Nanobody variants against an alphaproteobacterial transposase

The site on this transposase from Alphaproteobacteria posed a mixed chemical problem. Its helices and loops placed aromatic and aliphatic side chains among acidic and basic ones, so a binder had to cover nonpolar surface while leaving the neighboring charges either partnered or in water. Every structure and every effect on binding described here was computed, not measured.

Target sequence, possibly one domain of the protein: MPRKGITGHDEWVVTEALATALVALEQLPSKHQPRAHMEDVRKILTARCEAGAVTLHLAQAKCRLFPDTDPLTIYEQYGLKDGLG

Starting nanobody (VHH): EVQLVESGGGVVQPGGSLRLSCAASGFTVNKVLMSWVRQAPGKGPEWVSSIGWMGSVKLYADSVKGRFTISRDNSKNTLYLQMNSLRPEDTALYYCAKEFDPEFAGGYSSQGTLVTVSS

The predicted pose of the binder on its target:
Amino acid sequence: MPRKGITGHDEWVVTEALATALVALEQLPSKHQPRAHMEDVRKILTARCEAGAVTLHLAQAKCRLFPDTDPLTIYEQYGLKDGLG
Amino acid sequence: EVQLVESGGGVVQPGGSLRLSCAASGFTVNKVLMSWVRQAPGKGPEWVSSIGWMGSVKLYADSVKGRFTISRDNSKNTLYLQMNSLRPEDTALYYCAKEFDPEFAGGYSSQGTLVTVSS
């Protein structure tokens, strides 16, 4: 039987890969960022997940890309301050 | 080795309540962001709720706001999800995750805990 779309754990892996790609591309100097591509990636993310989940995927991806940075600092950049309500 | 064990699921009528538990070992729940994720039959994973490492930041999916409450008990290293005003669309396998990492979500390496809401 032909394979259908991505489901379950694989769906999360794809979503994490897209979030990682977006965070990585954001590190390029502004004039070198492929803005149309980045917008397409963000549209795909927001079509798959609601905004709160997208924010969490992006923050987690940044933590992986910057393992020497305190995760609290990174989560704060995404508005995920622990201790603030 | 990280382990997450979910429990507390069952069959309830619409409008009912359940409290899910997630017992963690191999790490301390108050040192990381913890999440609940659910998966209905034939659908992909859906994020439900997350709690920050100090416990004062709590996030909820729009579909569960006002009905579900995430919490934890640091002395038992256990995460909780209080589910009130349950609806048939809440029917799913519920599992917890360390941080927001699907590799640590219980649905792929453990059984999770099944919640069925039926009239």
């Amino acid at each position: 039987m032909p394979r259908k779309g991505i489901t379950g754990h694989d769906e999360w892996v794809v979503t994490e890969a897209l979030a990682t790609a977006l965070v990585a591309l954001e590190q390029l100097p502004s004039k070198h960022q492929p803005r149309a591509h980045m917008e397409d990636v963000r549209k795909i993310l927001t079509a798959r997940c609601e905004a709160g989940a997208v924010t969490l995927h992006l923050a987690q991806a940044k933590c992986r890309l910057f393992p020497d940075t305190d995760p609290l600092t990174i989560y704060e950049q995404y508005g995920l301050k622990d201790g603030l309500g | 080795e990280v382990q997450l064990v979910e429990s507390g699921g069952g069959v309830v009528q619409p409008g009912g309540s359940l409290r899910l538990s997630c017992a963690a070992s191999g790490f301390t729940v108050n040192k990381v962001l913890m999440s609940w994720v659910r998966q209905a039959p034939g659908k992909g994973p859906e994020w439900v709720s997350s709690i920050g490492w100090m416990g004062s930041v709590k996030l909820y999916a729009d579909s569960v706001k006002g009905r579900f409450t995430i919490s934890r008990d640091n002395s038992k290293n256990t995460l909780y999800l209080q589910m009130n005003s349950l609806r048939p669309e809440d029917t799913a396998l519920y599992y917890c995750a360390k941080e927001f990492d699907p590799e640590f979500a219980g649905g792929y390496s453990s059984q999770g805990t099944l919640v069925t809401v039926s009239s």

Residues are numbered sequentially along each chain, not by an antibody scheme. In the starting model, the binder's framework residues V37 and P45 lay against target W12, and binder W47 covered target G52, A53 and L56. CDR1 met target L56 and Y75, CDR2 reached target L72, Y75 and the loop around D82, and CDR3 lay across the helices carrying target W12 and H57. Each step was made on the baseline, the best design up to that point.

The first step swapped in S50I and G52P at the start of CDR2, and the nanobody ended up a weaker predicted binder. Binder S50 had only grazed target L56, and binder G52 had grazed target D82. The variant could not be placed reliably on the target. A branched side chain or a restricted backbone may have disturbed the base of the loop, but the two effects were not separated.

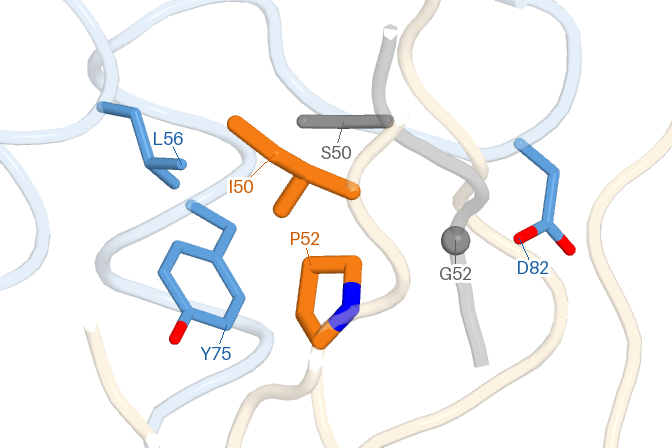
S50I and G52P near target L56, Y75 and D82, with old side chains in gray, new ones in orange and target residues in blue. Dashes in these pictures mark polar contacts in a single prediction; only those that persist from model to model count as bonds in the text.

S50K, tried alone, was predicted to be unfavorable for binding. A small side chain at the edge of target L56 became a long, charged one, and no dependable binding geometry emerged. Lysine may have lacked room there, and a leucine offers nothing to compensate its charge.

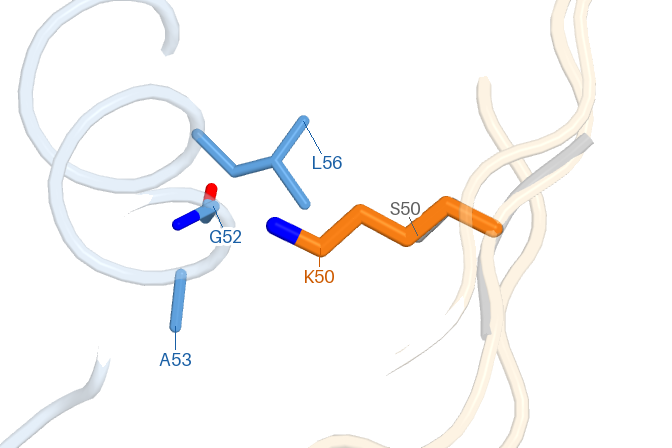
S50K laid onto the earlier design's pose, beside target G52, A53 and L56.

Predicted binding strength for the G55P variant was lower than for the baseline. The backbone of binder G55, in the CDR2 turn, had hydrogen-bonded to target D82, whereas the variant's placement was uncertain. Proline has no amide hydrogen and cannot adopt many of glycine's conformations, so it may have distorted the turn. The starting design remained the baseline.

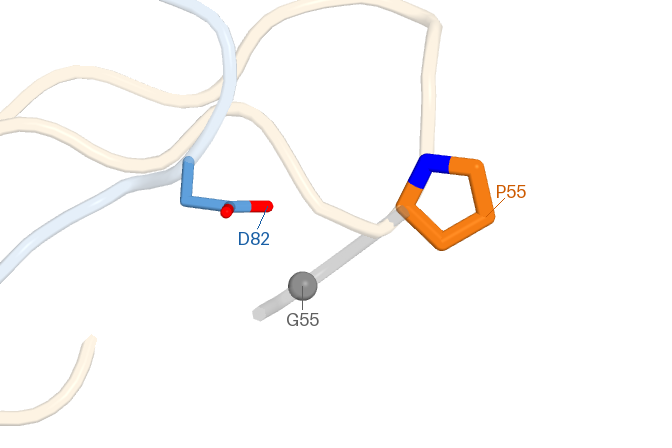
G55P beside target D82.

The P102R mutation in CDR3 was predicted to help greatly. Proline had rested against target W12, while arginine hydrogen-bonded to target H9 and formed a salt bridge with target E16, although it also approached the like charge of target R64. Elsewhere, binder W53 gained contact with target E76, and binder F100 lost a backbone hydrogen bond to target Q60. Reaching the polar residues around the tryptophan plausibly outweighed the costs in this particular design. The variant became the baseline.

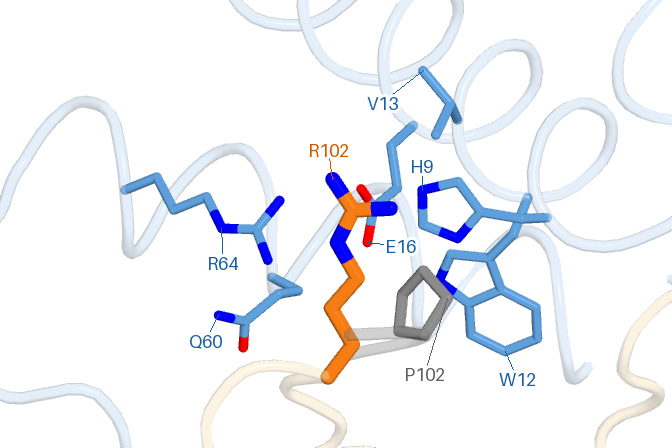
P102R among target H9, W12, V13, E16, Q60 and R64.

With W53F and S56Y swapped into CDR2, the nanobody ended up a far weaker predicted binder. Binder W53 had covered target L72, Y75 and E76, while binder S56 had only brushed target D82. The variant had no trustworthy pose, leaving it unclear whether the smaller ring at 53 or the added bulk at 56 was responsible.

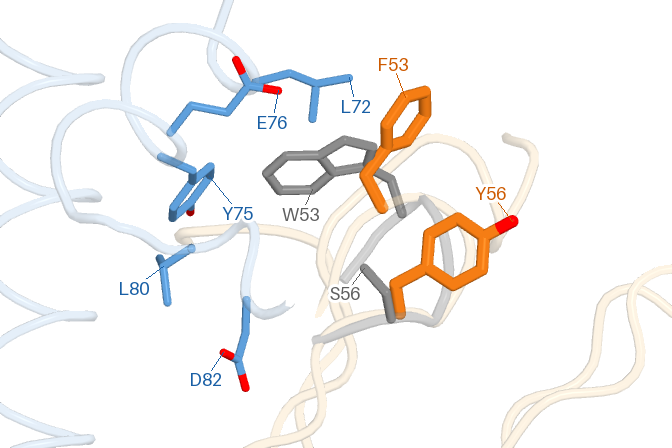
W53F and S56Y laid onto the earlier design's pose, with target L72, Y75, E76, L80 and D82.

L33K, in CDR1, was computed to be strongly unfavorable. The leucine had nestled against target L56 and Y75, and with lysine the complex could not be modelled with confidence. The likely cost was putting a charge into a nonpolar contact, where it would shed water without finding a partner.

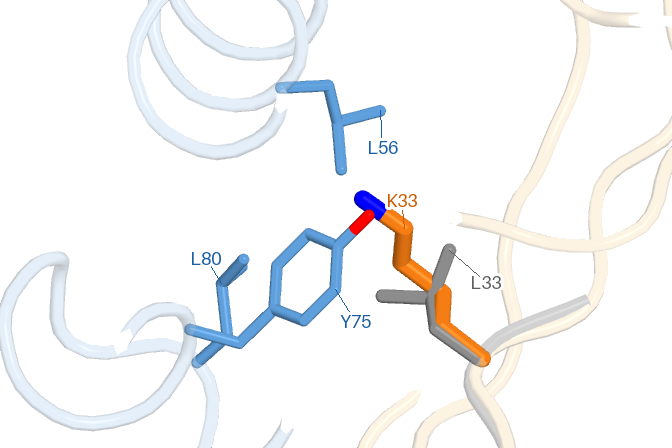
L33K laid onto the earlier design's pose, with target L56, Y75 and L80.

Modelled binding strength for the variant with G52L in CDR2 and A105L in CDR3 was higher than for the baseline. Neither original residue had kept a consistent contact in that design. Now binder L52 lay against target L80 and D82, and binder L105 against target W12. Binder R102 also gained contact with target V13, while binder D101 drew near the like charge of target E16 and binder W53 left target E76. Added nonpolar coverage was a reasonable explanation, though neither leucine could be credited alone. Both were carried forward.

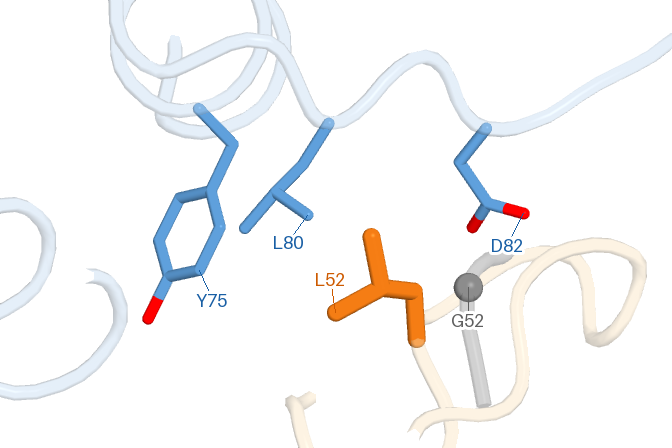
G52L with target Y75, L80 and D82.

The M54F mutation in CDR2 was predicted to hurt badly. Methionine had lain along target D82 and G83, with a backbone hydrogen bond to D82. Phenylalanine gave up these contacts and touched target L72 instead. With the rest of CDR2 as it then stood, the new contact apparently did not repay the loss of the hold on the target loop.

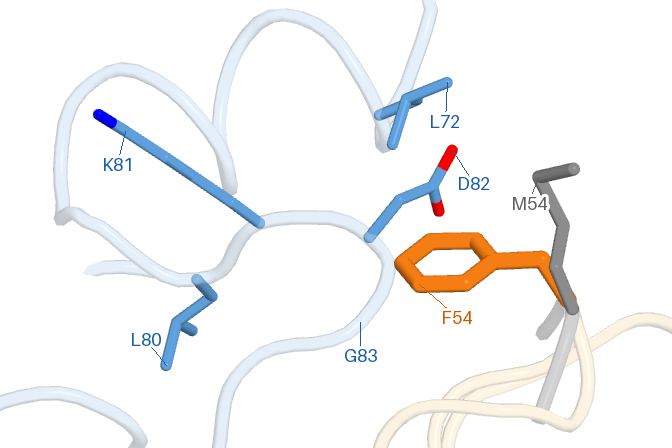
M54F with target L72, L80, K81, D82 and G83.

Swapping D101G and R102T into CDR3 left a weaker predicted binder. Binder D101 had formed a salt bridge with target R64 despite lying near target E16, whereas glycine only skimmed target W12, E16 and Q60. In this baseline, binder R102 lay against target W12 and V13 with a backbone hydrogen bond to E16. Threonine lost the W12 contact, kept the others, and added packing and hydrogen bonding to E16. Losing the salt bridge or loosening the loop may have outweighed those gains.

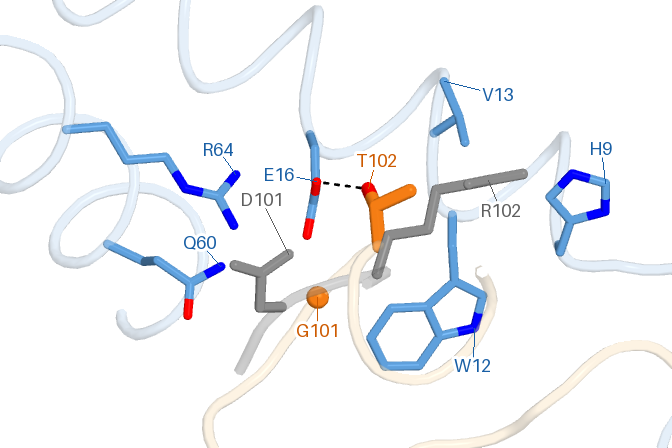
D101G and R102T among target H9, W12, V13, E16, Q60 and R64.

S50N together with F100R was predicted to be very unfavorable. Binder F100 had set its ring against target W12, L56 and H57, while binder S50 had made only glancing contact with L56. No reliable pose was found for the pair. A charged group in the ring's largely nonpolar seat was the more obvious suspect, but the asparagine could also have contributed.

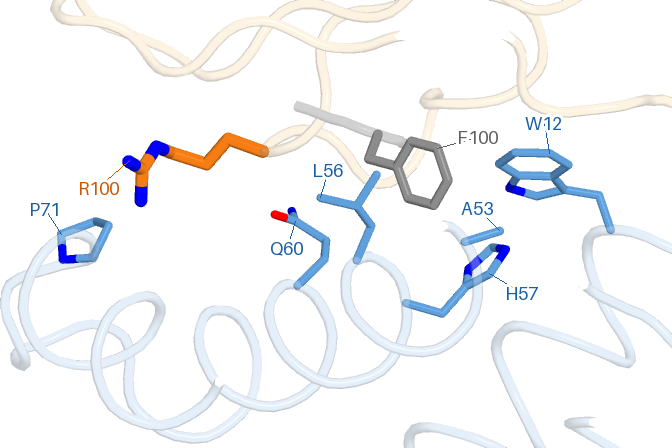
F100R laid onto the earlier design's pose, with target W12, A53, L56, H57, Q60 and P71.

Computed binding strength for the L52R and R102F variant was far lower than for the baseline. Binder L52 had contacted target L80 and D82, and binder R102 had engaged target W12, V13 and E16. Arginine near an aspartate and phenylalanine near a tryptophan looked chemically reasonable, but the variant's placement was too uncertain for contacts to explain the result.

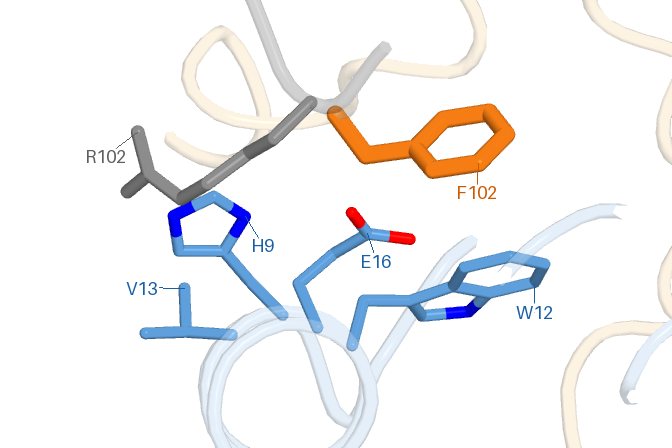
R102F with target H9, W12, V13 and E16.

The G55Y and F100S mutations together were predicted to hurt severely. By then binder G55 only brushed target D82, while binder F100 still spanned target W12, L56 and H57. The variant found no convincing fit. Serine could hardly have filled the ring's space, and tyrosine may have strained the CDR2 turn, though neither was tested alone.

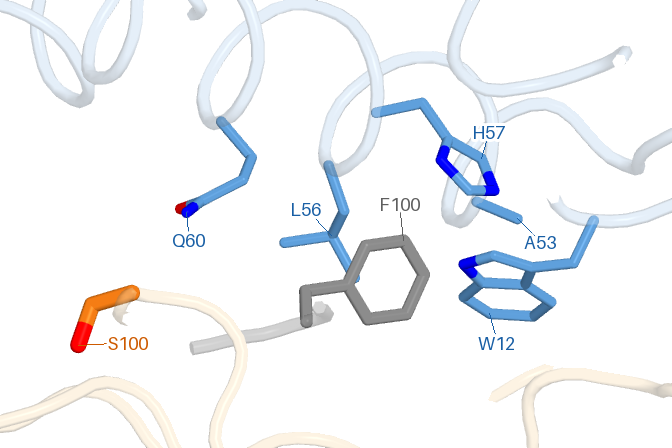
F100S laid onto the earlier design's pose, with target W12, A53, L56, H57 and Q60.

With M54G swapped in, the nanobody was predicted to bind about as well as the baseline, which was retained. Glycine lost methionine's packing against target D82 and G83 but preserved the backbone hydrogen bond to D82. This suggested that, in this version of the loop, the backbone's position mattered more than the methionine side chain.

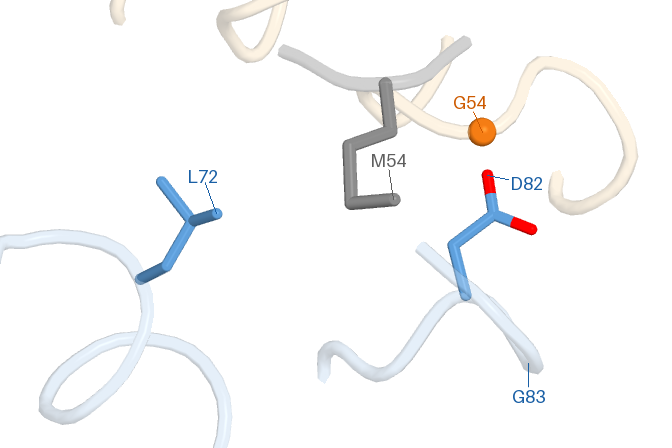
M54G with target L72, D82 and G83.

M54T was computed to be strongly unfavorable. Threonine still touched target D82 and hydrogen-bonded to it, but the backbone hydrogen bond and the contact with target G83 were gone. The contacts alone hardly explained so large a loss. Since glycine had been tolerated, branching next to the backbone may have altered the turn.

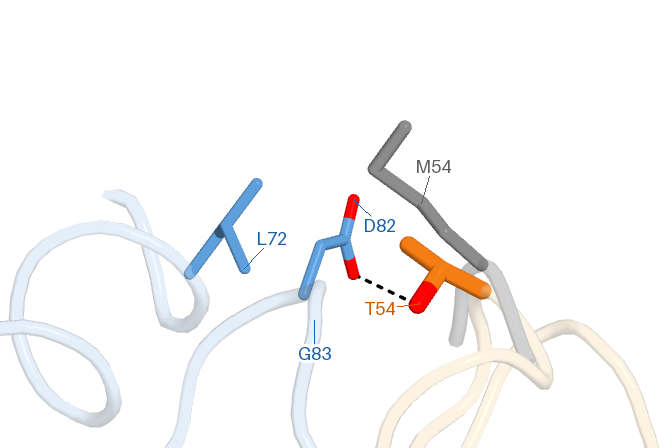
M54T with target L72, D82 and G83.

Predicted binding strength for the W53P and M54Y variant was higher than for the baseline. Proline kept tryptophan's contacts with target L72 and Y75, though not with P71. Tyrosine left target D82 and G83 for L72, and binder L105 lost its contact with target W12. M54F had made the same move to L72 and fared badly beside W53, so proline may have reshaped the loop to suit an aromatic neighbor, although a role for the tyrosine hydroxyl was not excluded. Both mutations entered the baseline.

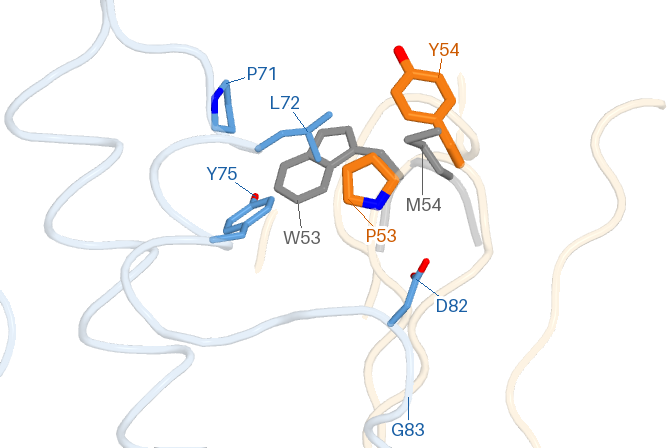
W53P and M54Y with target P71, L72, Y75, D82 and G83.

The R102P mutation, restoring the starting residue, seemed to do little to predicted binding. Proline kept the contacts with target W12 and V13, and a backbone hydrogen bond to target H9 replaced that to E16. Binder D101 lost both its salt bridge with target R64 and its repulsive approach to E16, while binder E99 gained a backbone hydrogen bond to R64. Binder L33 moved from target Y75 to L56, and binder P45 reached target E11. These exchanges may have cancelled, suggesting that arginine's earlier advantage depended on the surrounding design. The baseline kept R102.

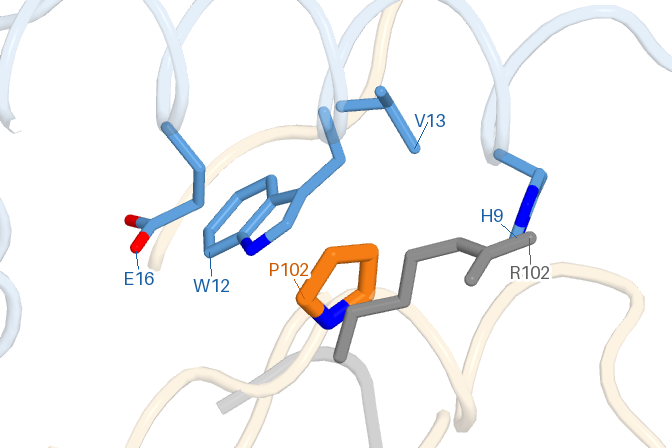
R102P with target H9, W12, V13 and E16.

Swapping in L59I, just after CDR2, and E99T, in CDR3, gave a weaker predicted binder. Isoleucine kept leucine's contact with target L56 and added target L84, but threonine only grazed target Q60, to which binder E99 had made a backbone hydrogen bond. The pose shifted, bringing binder Q39 against target I6 and into hydrogen bonding with target T7. The new contacts apparently did not compensate for the altered seating, and neither mutation was kept.

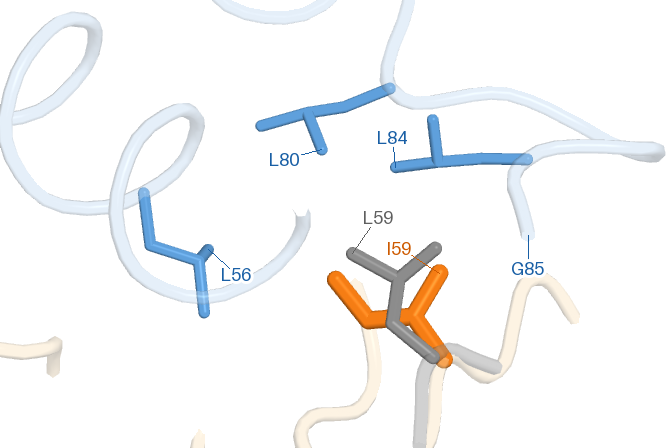
L59I with target L56, L80, L84 and G85.

The best design overall carried G52L, W53P, M54Y, P102R and A105L. It was predicted to bind far better than the start, and its interface was modelled with confidence.

Its sequence: EVQLVESGGGVVQPGGSLRLSCAASGFTVNKVLMSWVRQAPGKGPEWVSSILPYGSVKLYADSVKGRFTISRDNSKNTLYLQMNSLRPEDTALYYCAKEFDREFLGGYSSQGTLVTVSS

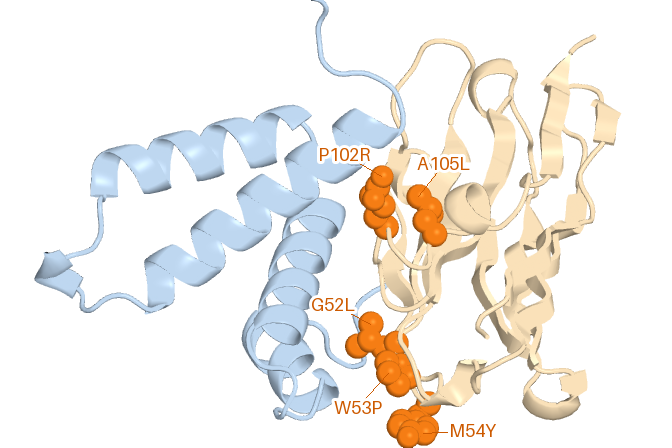
The final complex, with the target in pale blue, the binder in pale orange and side chains that differ from the start as orange spheres.

The predictions favored a binder with a nonpolar center: V37, P45 and F100 against target W12, and W47, L59 and F100 against target L56. Beside it, they favored nonpolar or aromatic side chains at binder positions 33, 52, 53 and 54 over target L72, Y75 and L80, with P53 and Y54 best treated as a pair. Binder L105 arrived with L52 but did not keep its contact, so its own value remained uncertain. At the polar edge, binder E99 and D101 engaged target Q60 and R64, and position 102 accepted arginine or proline against target W12 and V13 in the final design. The predictions argued against lysine at binder positions 33 or 50, proline at 55, and threonine or phenylalanine at 54 beside W53. More tentatively, since much of the evidence came from paired mutations, they favored keeping a small residue at 50, glycine at 55 and an aromatic ring at 100.